Substitutions in a minibinder against a Pseudomonas immunity protein

The starting design was a helical minibinder of 65 residues, modelled with its first and third helices lying against the target, an Immunity MXAN-0049 protein domain-containing protein from Pseudomonas. All structures here were predicted, and every verdict on binding was computed from their interfaces rather than measured.

Target sequence: MKIYTITQDDKYKTLVDGEQVESLQEFATELAFREASLDPESELYSVVYNSDDKKKKASSDFYTYFRPVLILSKRAYDELIFLQDLPCLRISSPRTDDVAIFVSTVLKNAFDYEKSDYDKGPNGYVVYKPVLKLSADCTEAIFRIAESPQSLFVNQLFKDSVESKGLKGLKFREVECGI

Starting design: MKAFIDFVKRRIQRPGDSSEYRSLKEEAIRLVKALETAKTEREEIRLEYELFNVIMRMNEIERRQ

The predicted pose of the binder on its target:
Amino acid sequence: MKIYTITQDDKYKTLVDGEQVESLQEFATELAFREASLDPESELYSVVYNSDDKKKKASSDFYTYFRPVLILSKRAYDELIFLQDLPCLRISSPRTDDVAIFVSTVLKNAFDYEKSDYDKGPNGYVVYKPVLKLSADCTEAIFRIAESPQSLFVNQLFKDSVESKGLKGLKFREVECGI
Amino acid sequence: MKAFIDFVKRRIQRPGDSSEYRSLKEEAIRLVKALETAKTEREEIRLEYELFNVIMRMNEIERRQ
Repeated sequence: MKIYTITQDDKYKTLVDGEQVESLQEFATELAFREASLDPESELYSVVYNSDDKKKKASSDFYTYFRPVLILSKRAYDELIFLQDLPCLRISSPRTDDVAIFVSTVLKNAFDYEKSDYDKGPNGYVVYKPVLKLSADCTEAIFRIAESPQSLFVNQLFKDSVESKGLKGLKFREVECGI
Repeated sequence: MKAFIDFVKRRIQRPGDSSEYRSLKEEAIRLVKALETAKTEREEIRLEYELFNVIMRMNEIERRQ
């Protein structure tokens, strides 16, 4: 079983918080570290293109700076049907049809404490190199673990789907995974 | 990383008068500077964790005020 972390490919445009009082980065950080459900009356979060990006950069299908919130192009959201059961947030994006999802799936007992490189801190773990233990019947396409709650882990089906559909904006880093 | 640093810089502009809040703000400033000059991925991960904790504590104090 192959598992990967996903991060931003900054060869493509990136999104950052707009100038509004309500920060998506702050909200996403709180979601990561608390078992919060999405409030149906949640704020509308404004995001803008990062002014530090070179103007020649192409648009991305994925924006990962707000992990565990993932922002997708409409095409990416439509093509990746296994993401469509995850909670959505209200956003205002430069492309008006971008979709923001919260990766709410947390797998328990998936972190291999014997093989992972980590330190124990006062409020959890500092994970330098995660190693996972997953059941042979695990089918989660995208998930998080409590020990590193802002990291997004994906399976081979996710990666193959992204690549076969020509979706841009993600970097994949293989994670050691056993049973 | 740069997006998170920019967020933190904006976050610490909020006013706060308690001595604990001011101490956390000063620590966040030190951590941002350290993160901007970090040489290894390991140090970046450690500093980011510390910075998240400081920000979360500042948020907790604001919610109680």

On the binder's first helix, Phe7 rested against target Gln25 and Glu26, and Arg11 paired with Glu26, as did Arg14 in the following loop. Lys2 and Asp6 lay near target Asp52. The binder's third helix ran from Glu41, Arg42 and Ile45, beside target Arg173, Asp117 and Tyr128, through Tyr49 and Phe52, to Met56, Asn59 and Arg63, which faced the target helix carrying Glu26 and Glu30.

1. For E41G, the model expected binding to fall relative to the starting design. Glu41, on the binder's third helix, had formed a salt bridge with target Arg173, whereas glycine made no lasting contact. Binder Lys2 and Tyr49 also lost some packing. Glycine makes a helix more flexible, which may have mattered more than the missing charge. The starting design remained the running best.

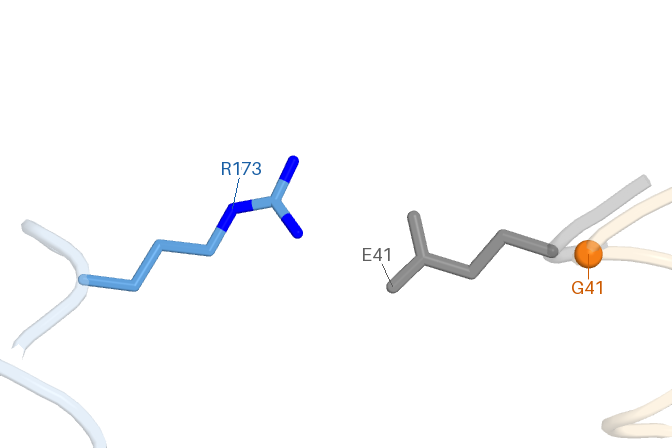
E41G is shown beside target Arg173, with the old side chain in gray, the new one in orange and target residues in blue. Dashes in these pictures mark polar contacts in a single prediction; the discussion ignores those that don't recur across predictions.

2. R14A was likely, relative to the running best, to be detrimental to binding. Arg14 had reached from the binder's loop to form a salt bridge with target Glu26. Alanine, short and uncharged, had no consistent contact with the target, and binder Tyr49 came away from target Pro122. The loss suggested that the acidic site benefited from this positive charge even with binder Arg11 already present. Arg14 was retained.

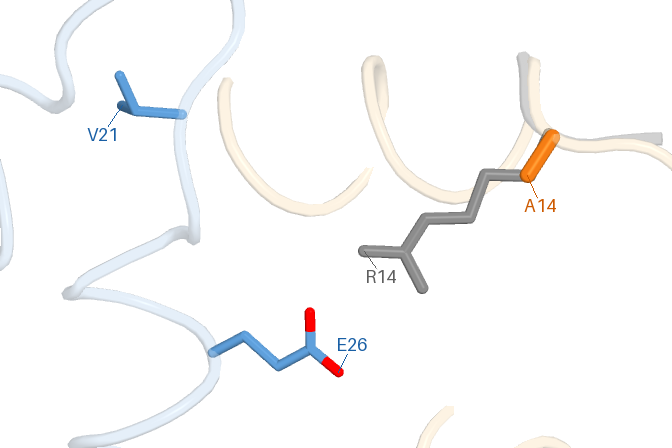
R14A is shown with target Val21 and Glu26.

3. N59H was a predicted loss for binding. Asn59, on the binder's third helix, had hydrogen-bonded to target Glu26 and Glu30. Histidine kept both interactions and added packing against Glu26, so the contacts did not explain the result. Possibly the ring fitted between the carboxylates less comfortably than the smaller amide. The substitution was dropped.

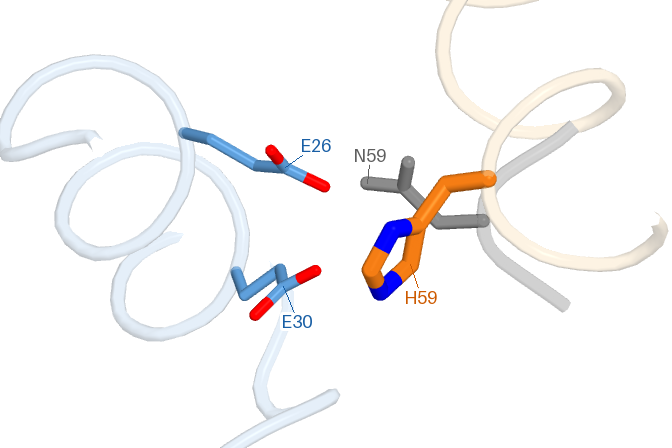
N59H is shown with target Glu26 and Glu30.

4. With R63Q, the model expected weaker binding. Arg63, near the end of the binder's third helix, had paired with target Glu30 while lying close to the like charge of target Arg34. Glutamine held no stable contact. Binder Arg46 gained bonds to target Asp119 and Tyr128, but binder Arg14 lost Glu26, Met56 lost Glu30 and Tyr49 lost Tyr125. The attraction to Glu30 was apparently worth more than relief from Arg34, and the arginine stayed.

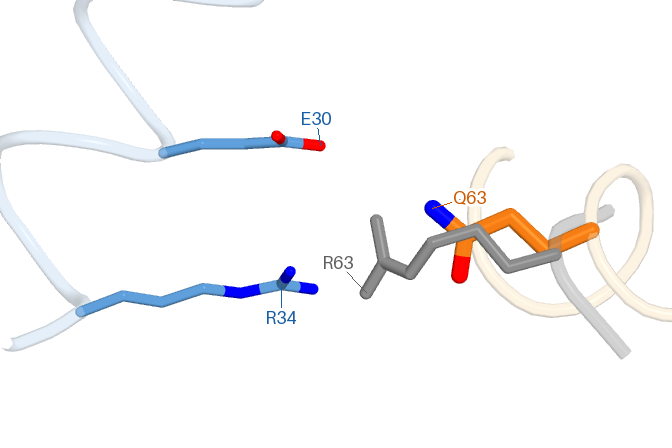
R63Q is shown with target Glu30 and Arg34.

5. R11K was predicted to be about neutral for binding the target. Lysine at this position on the binder's first helix formed the same salt bridge with target Glu26 that arginine had. Nearby, binder Arg10 picked up a salt bridge with target Asp17, and binder Asp6 no longer sat close to target Asp52. A long, positively charged side chain of either kind seemed sufficient. With no clear advantage, the mutant was not carried forward.

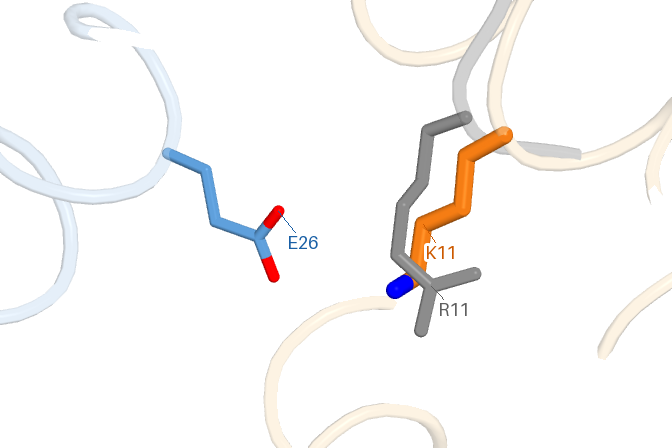
R11K is shown with target Glu26.

6. F7R came out as a computed loss for binding. The ring of Phe7, on the binder's first helix, had lain against target Gln25 and Glu26. Arginine only grazed Ser23 and Glu26, and binder Arg14 lost its salt bridge to Glu26. New contacts from binder Arg46 to target Asp119 and from Met56 to Arg34 did not compensate. Despite the neighbouring acid, this position appeared to need a flat, nonpolar surface more than a charge. Phe7 was kept.

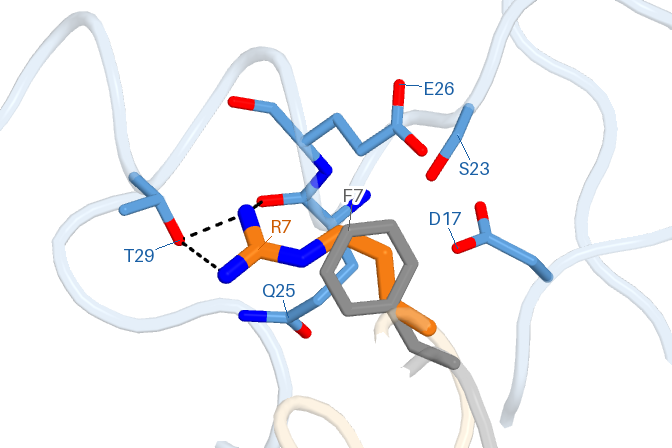
F7R is shown among target Asp17, Ser23, Gln25, Glu26 and Thr29.

7. For D6K, the model expected binding to rise. Asp6 had placed a negative charge from the binder's first helix close to target Asp52. Lysine formed a salt bridge with that residue, hydrogen-bonded to target Asn50 and lay against Val16. Binder Lys2 gave up its own contacts with Asp52, and Tyr49 lost packing on target Tyr125. Turning a repulsion into an attraction probably accounted for the gain. This mutant became the running best.

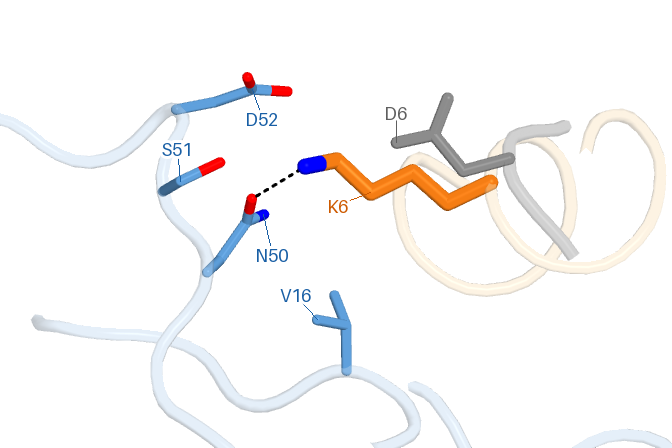
D6K is shown with target Val16, Asn50, Ser51 and Asp52.

8. R42A was predicted to be severely detrimental to binding, relative to the running best. Arg42, early in the binder's third helix, had formed a salt bridge with target Asp117 and packed against Tyr128. Alanine did neither, merely brushing Arg173, and the binder shifted on the target. Binder Glu41 lost its salt bridge to Arg173, while new contacts appeared, including binder Lys2 with target Asp10 and Ile45 with Arg173. The movement suggested that Arg42 anchored this end of the helix through its charge and length. The mutant was discarded.

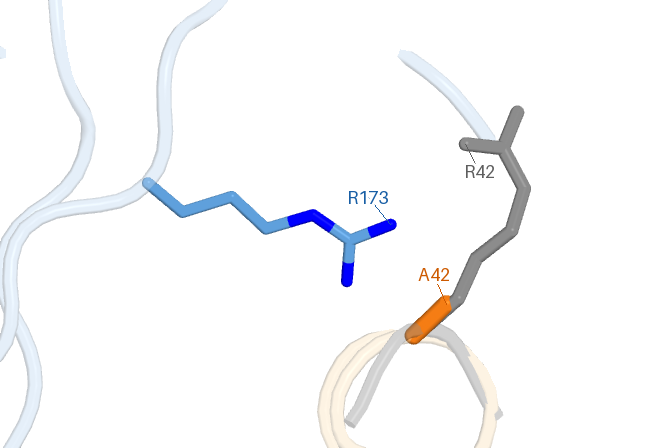
R42A is shown near target Arg173, with the old binder laid onto the new pose.

9. M56L was a predicted gain for binding. Met56, on the binder's third helix, had packed only against target Glu30. Leucine nestled against Thr29, Glu30, Phe33 and Arg34 along the target helix. Binder Tyr49 gained contacts with target Gly124 and Tyr125, and Phe52 with Gln150, although the first helix lost some packing at target Ser23 and Gln25. The branched, less flexible side chain probably filled this surface better and helped seat its neighbours. M56L joined D6K in the running best.

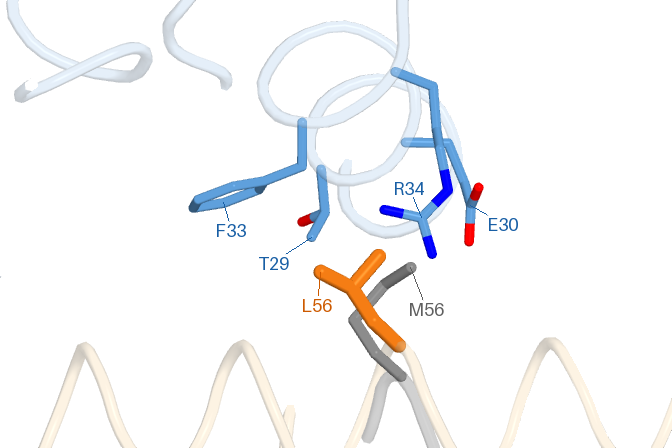
M56L is shown with target Thr29, Glu30, Phe33 and Arg34.

10. With F7K, the model expected binding to fall sharply. Lysine touched target Ser23 in place of the packing that Phe7 had made against Gln25 and Glu26. Binder Phe4 came into contact with Gln25, but binder Arg14 and Asn59 both lost their bonds to Glu26, and Phe52 left target Thr29. As with arginine, a flexible cation could not stand in for the ring, which may also have helped organize the polar contacts around Glu26. The running best was unchanged.

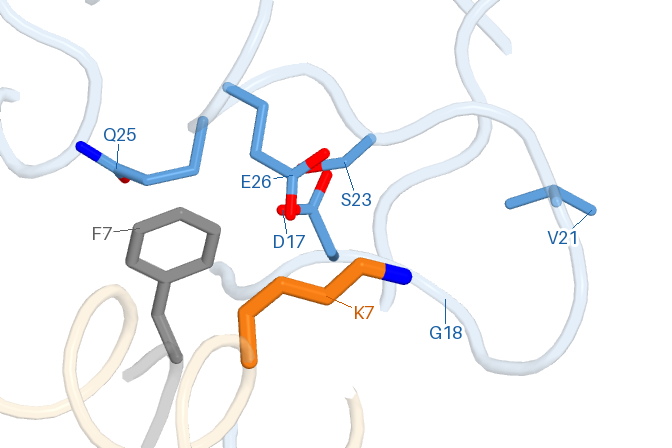
F7K is shown among target Asp17, Gly18, Val21, Ser23, Gln25 and Glu26.

11. I45A was likely, relative to the running best, to be detrimental to binding the target. Ile45, on the binder's third helix, had packed against target Tyr128, and alanine still touched that residue. No contact changed partners, so the explanation was uncertain, but a methyl group would cover much less of the aromatic ring than isoleucine did. The larger side chain was retained.

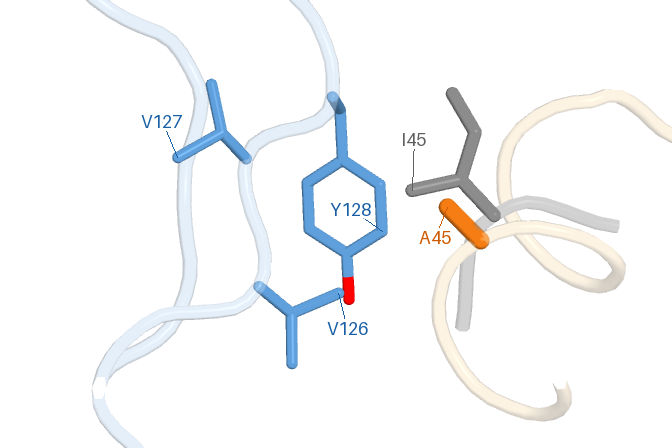
I45A is shown with target Val126, Val127 and Tyr128.

12. R11H was a computed loss for binding. The salt bridge from binder Arg11 to target Glu26 gave way to a glancing contact, while binder Phe7 gained packing on target Ser23. Histidine is shorter than arginine or lysine and mostly uncharged at neutral pH. Together with the tolerated lysine, this suggested that the position needed both reach and positive charge. Arg11 stayed.

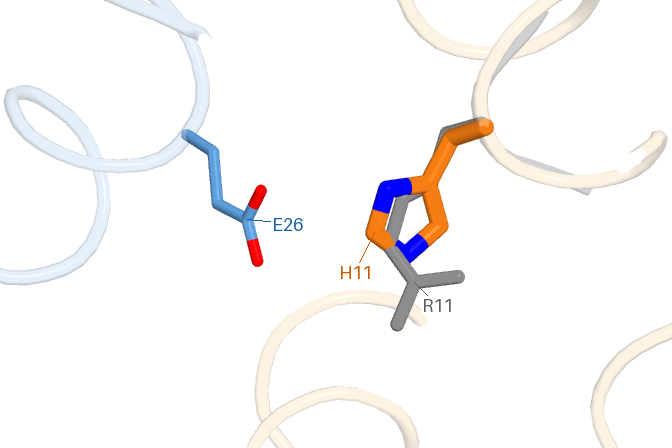
R11H is shown with target Glu26.

13. For Y49F, the model expected binding to rise. Tyr49, in the middle of the binder's third helix, had hydrogen-bonded to the backbone of target Gly124 and packed against Tyr125 and Val126. Phenylalanine gave up the hydrogen bond and lay along Asn123, Gly124, Tyr125 and Val126. The hydroxyl may have cost more to bury than its bond returned, or kept the ring from settling against the loop. Y49F was added to the running best.

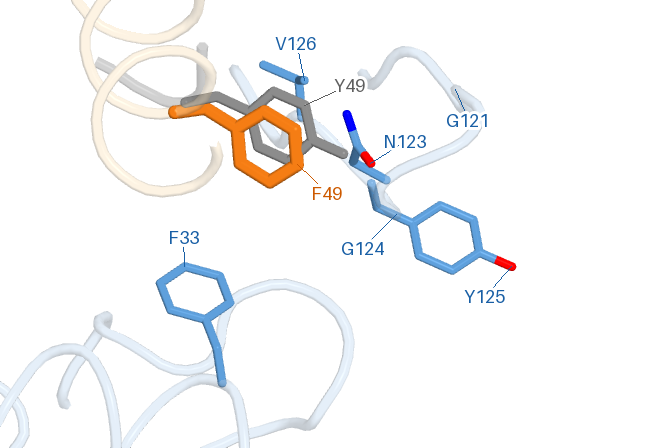
Y49F is shown with target Phe33, Gly121, Asn123, Gly124, Tyr125 and Val126.

14. E41K was predicted to be roughly neutral for binding, relative to the running best. The salt bridge between binder Glu41 and target Arg173 disappeared, and lysine found no regular partner. Glycine had removed the same bridge and fared worse, albeit in an earlier background. Since lysine supports a helix well, the comparison suggested that backbone stability mattered more here than the ion pair. The substitution was not adopted.

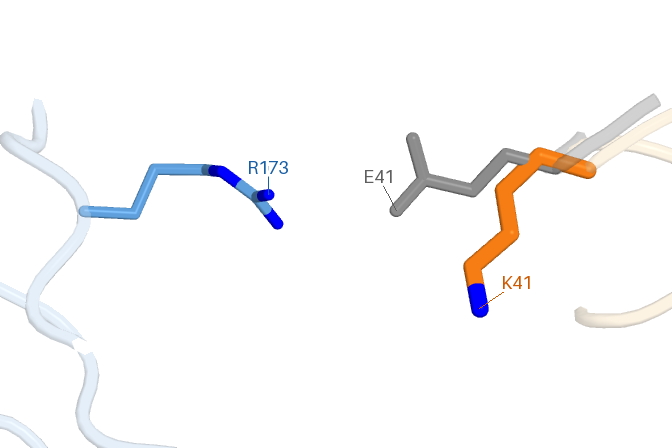
E41K is shown with target Arg173.

15. N59T was a predicted loss for binding. Binder Asn59 had hydrogen-bonded to target Glu26 and Glu30; threonine kept the bond to Glu26 but only packed against Glu30. Additional contacts from binder Lys6, Arg11 and Arg46, to target Ser51, Glu26 and Asp119 respectively, did not make up the difference. Because histidine had also fared worse with both bonds intact, the size and shape of asparagine probably mattered alongside its hydrogen bonding. Asn59 was kept.

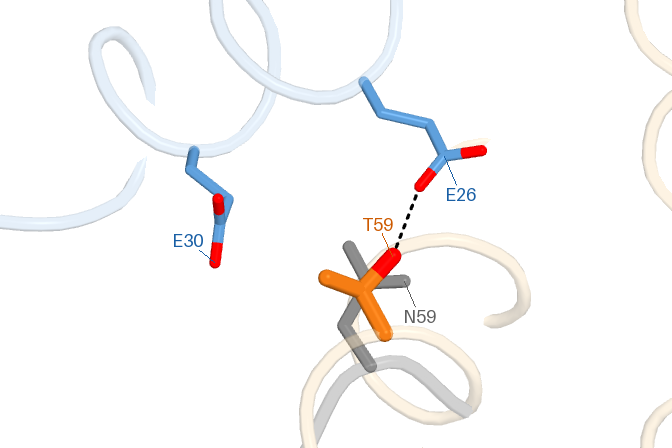
N59T is shown with target Glu26 and Glu30.

16. With A3L, the model expected binding to hold about level. Ala3, near the start of the binder's first helix, had touched target Tyr65. Leucine kept that packing, reached Val16 and made a backbone hydrogen bond with Tyr65. Elsewhere, binder Arg11 packed against target Glu26, and binder Glu41 lost its bridge to Arg173. This edge of the interface seemed to have room for extra bulk without rewarding it, and the mutant was not taken forward.

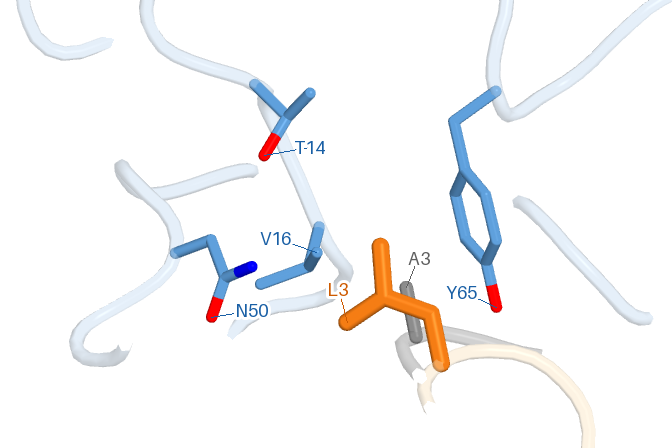
A3L is shown with target Thr14, Val16, Asn50 and Tyr65.

The best design overall combined D6K, M56L and Y49F. It was predicted to bind far better than the starting design, and its interface was modelled with confidence.

Final design: MKAFIKFVKRRIQRPGDSSEYRSLKEEAIRLVKALETAKTEREEIRLEFELFNVILRMNEIERRQ

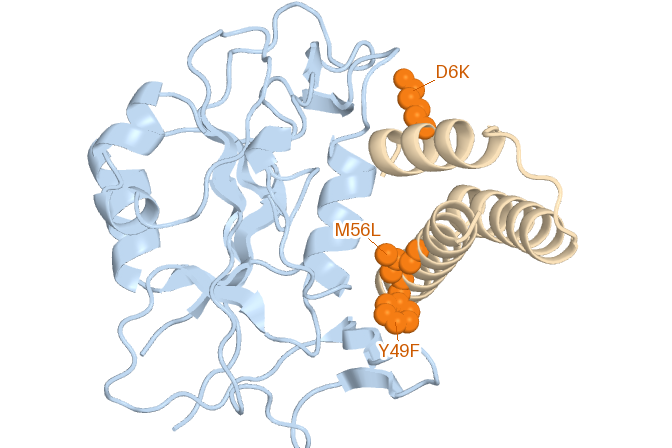
The whole final complex is shown with the target in pale blue, the binder in pale orange and the side chains that differ from the start as orange spheres.

Taken together, the predictions favored a binder that met this target's acidic residues with long, positive side chains: Lys6 at target Asp52, arginine or lysine at position 11 and Arg14 at target Glu26, Arg63 at target Glu30, and Arg42 at target Asp117 and Tyr128, where it appeared to hold the pose. Binder Asn59 was preferred to histidine or threonine between target Glu26 and Glu30.

Among these polar contacts, the predictions favored well-fitted nonpolar side chains on the binder: Phe7 on target Gln25 and Glu26, Ile45 on Tyr128, Phe49 along Asn123 to Val126, and Leu56 on the helix from Thr29 to Arg34. Binder positions 3 and 41 were more tolerant, accepting leucine and lysine respectively. The changes to avoid, by these predictions, were above all truncating Arg42 or replacing Phe7 with a cation, followed by shortening Ile45, removing the charge at positions 11, 14 or 63, leaving an acid opposite target Asp52, and putting glycine into the helix at position 41.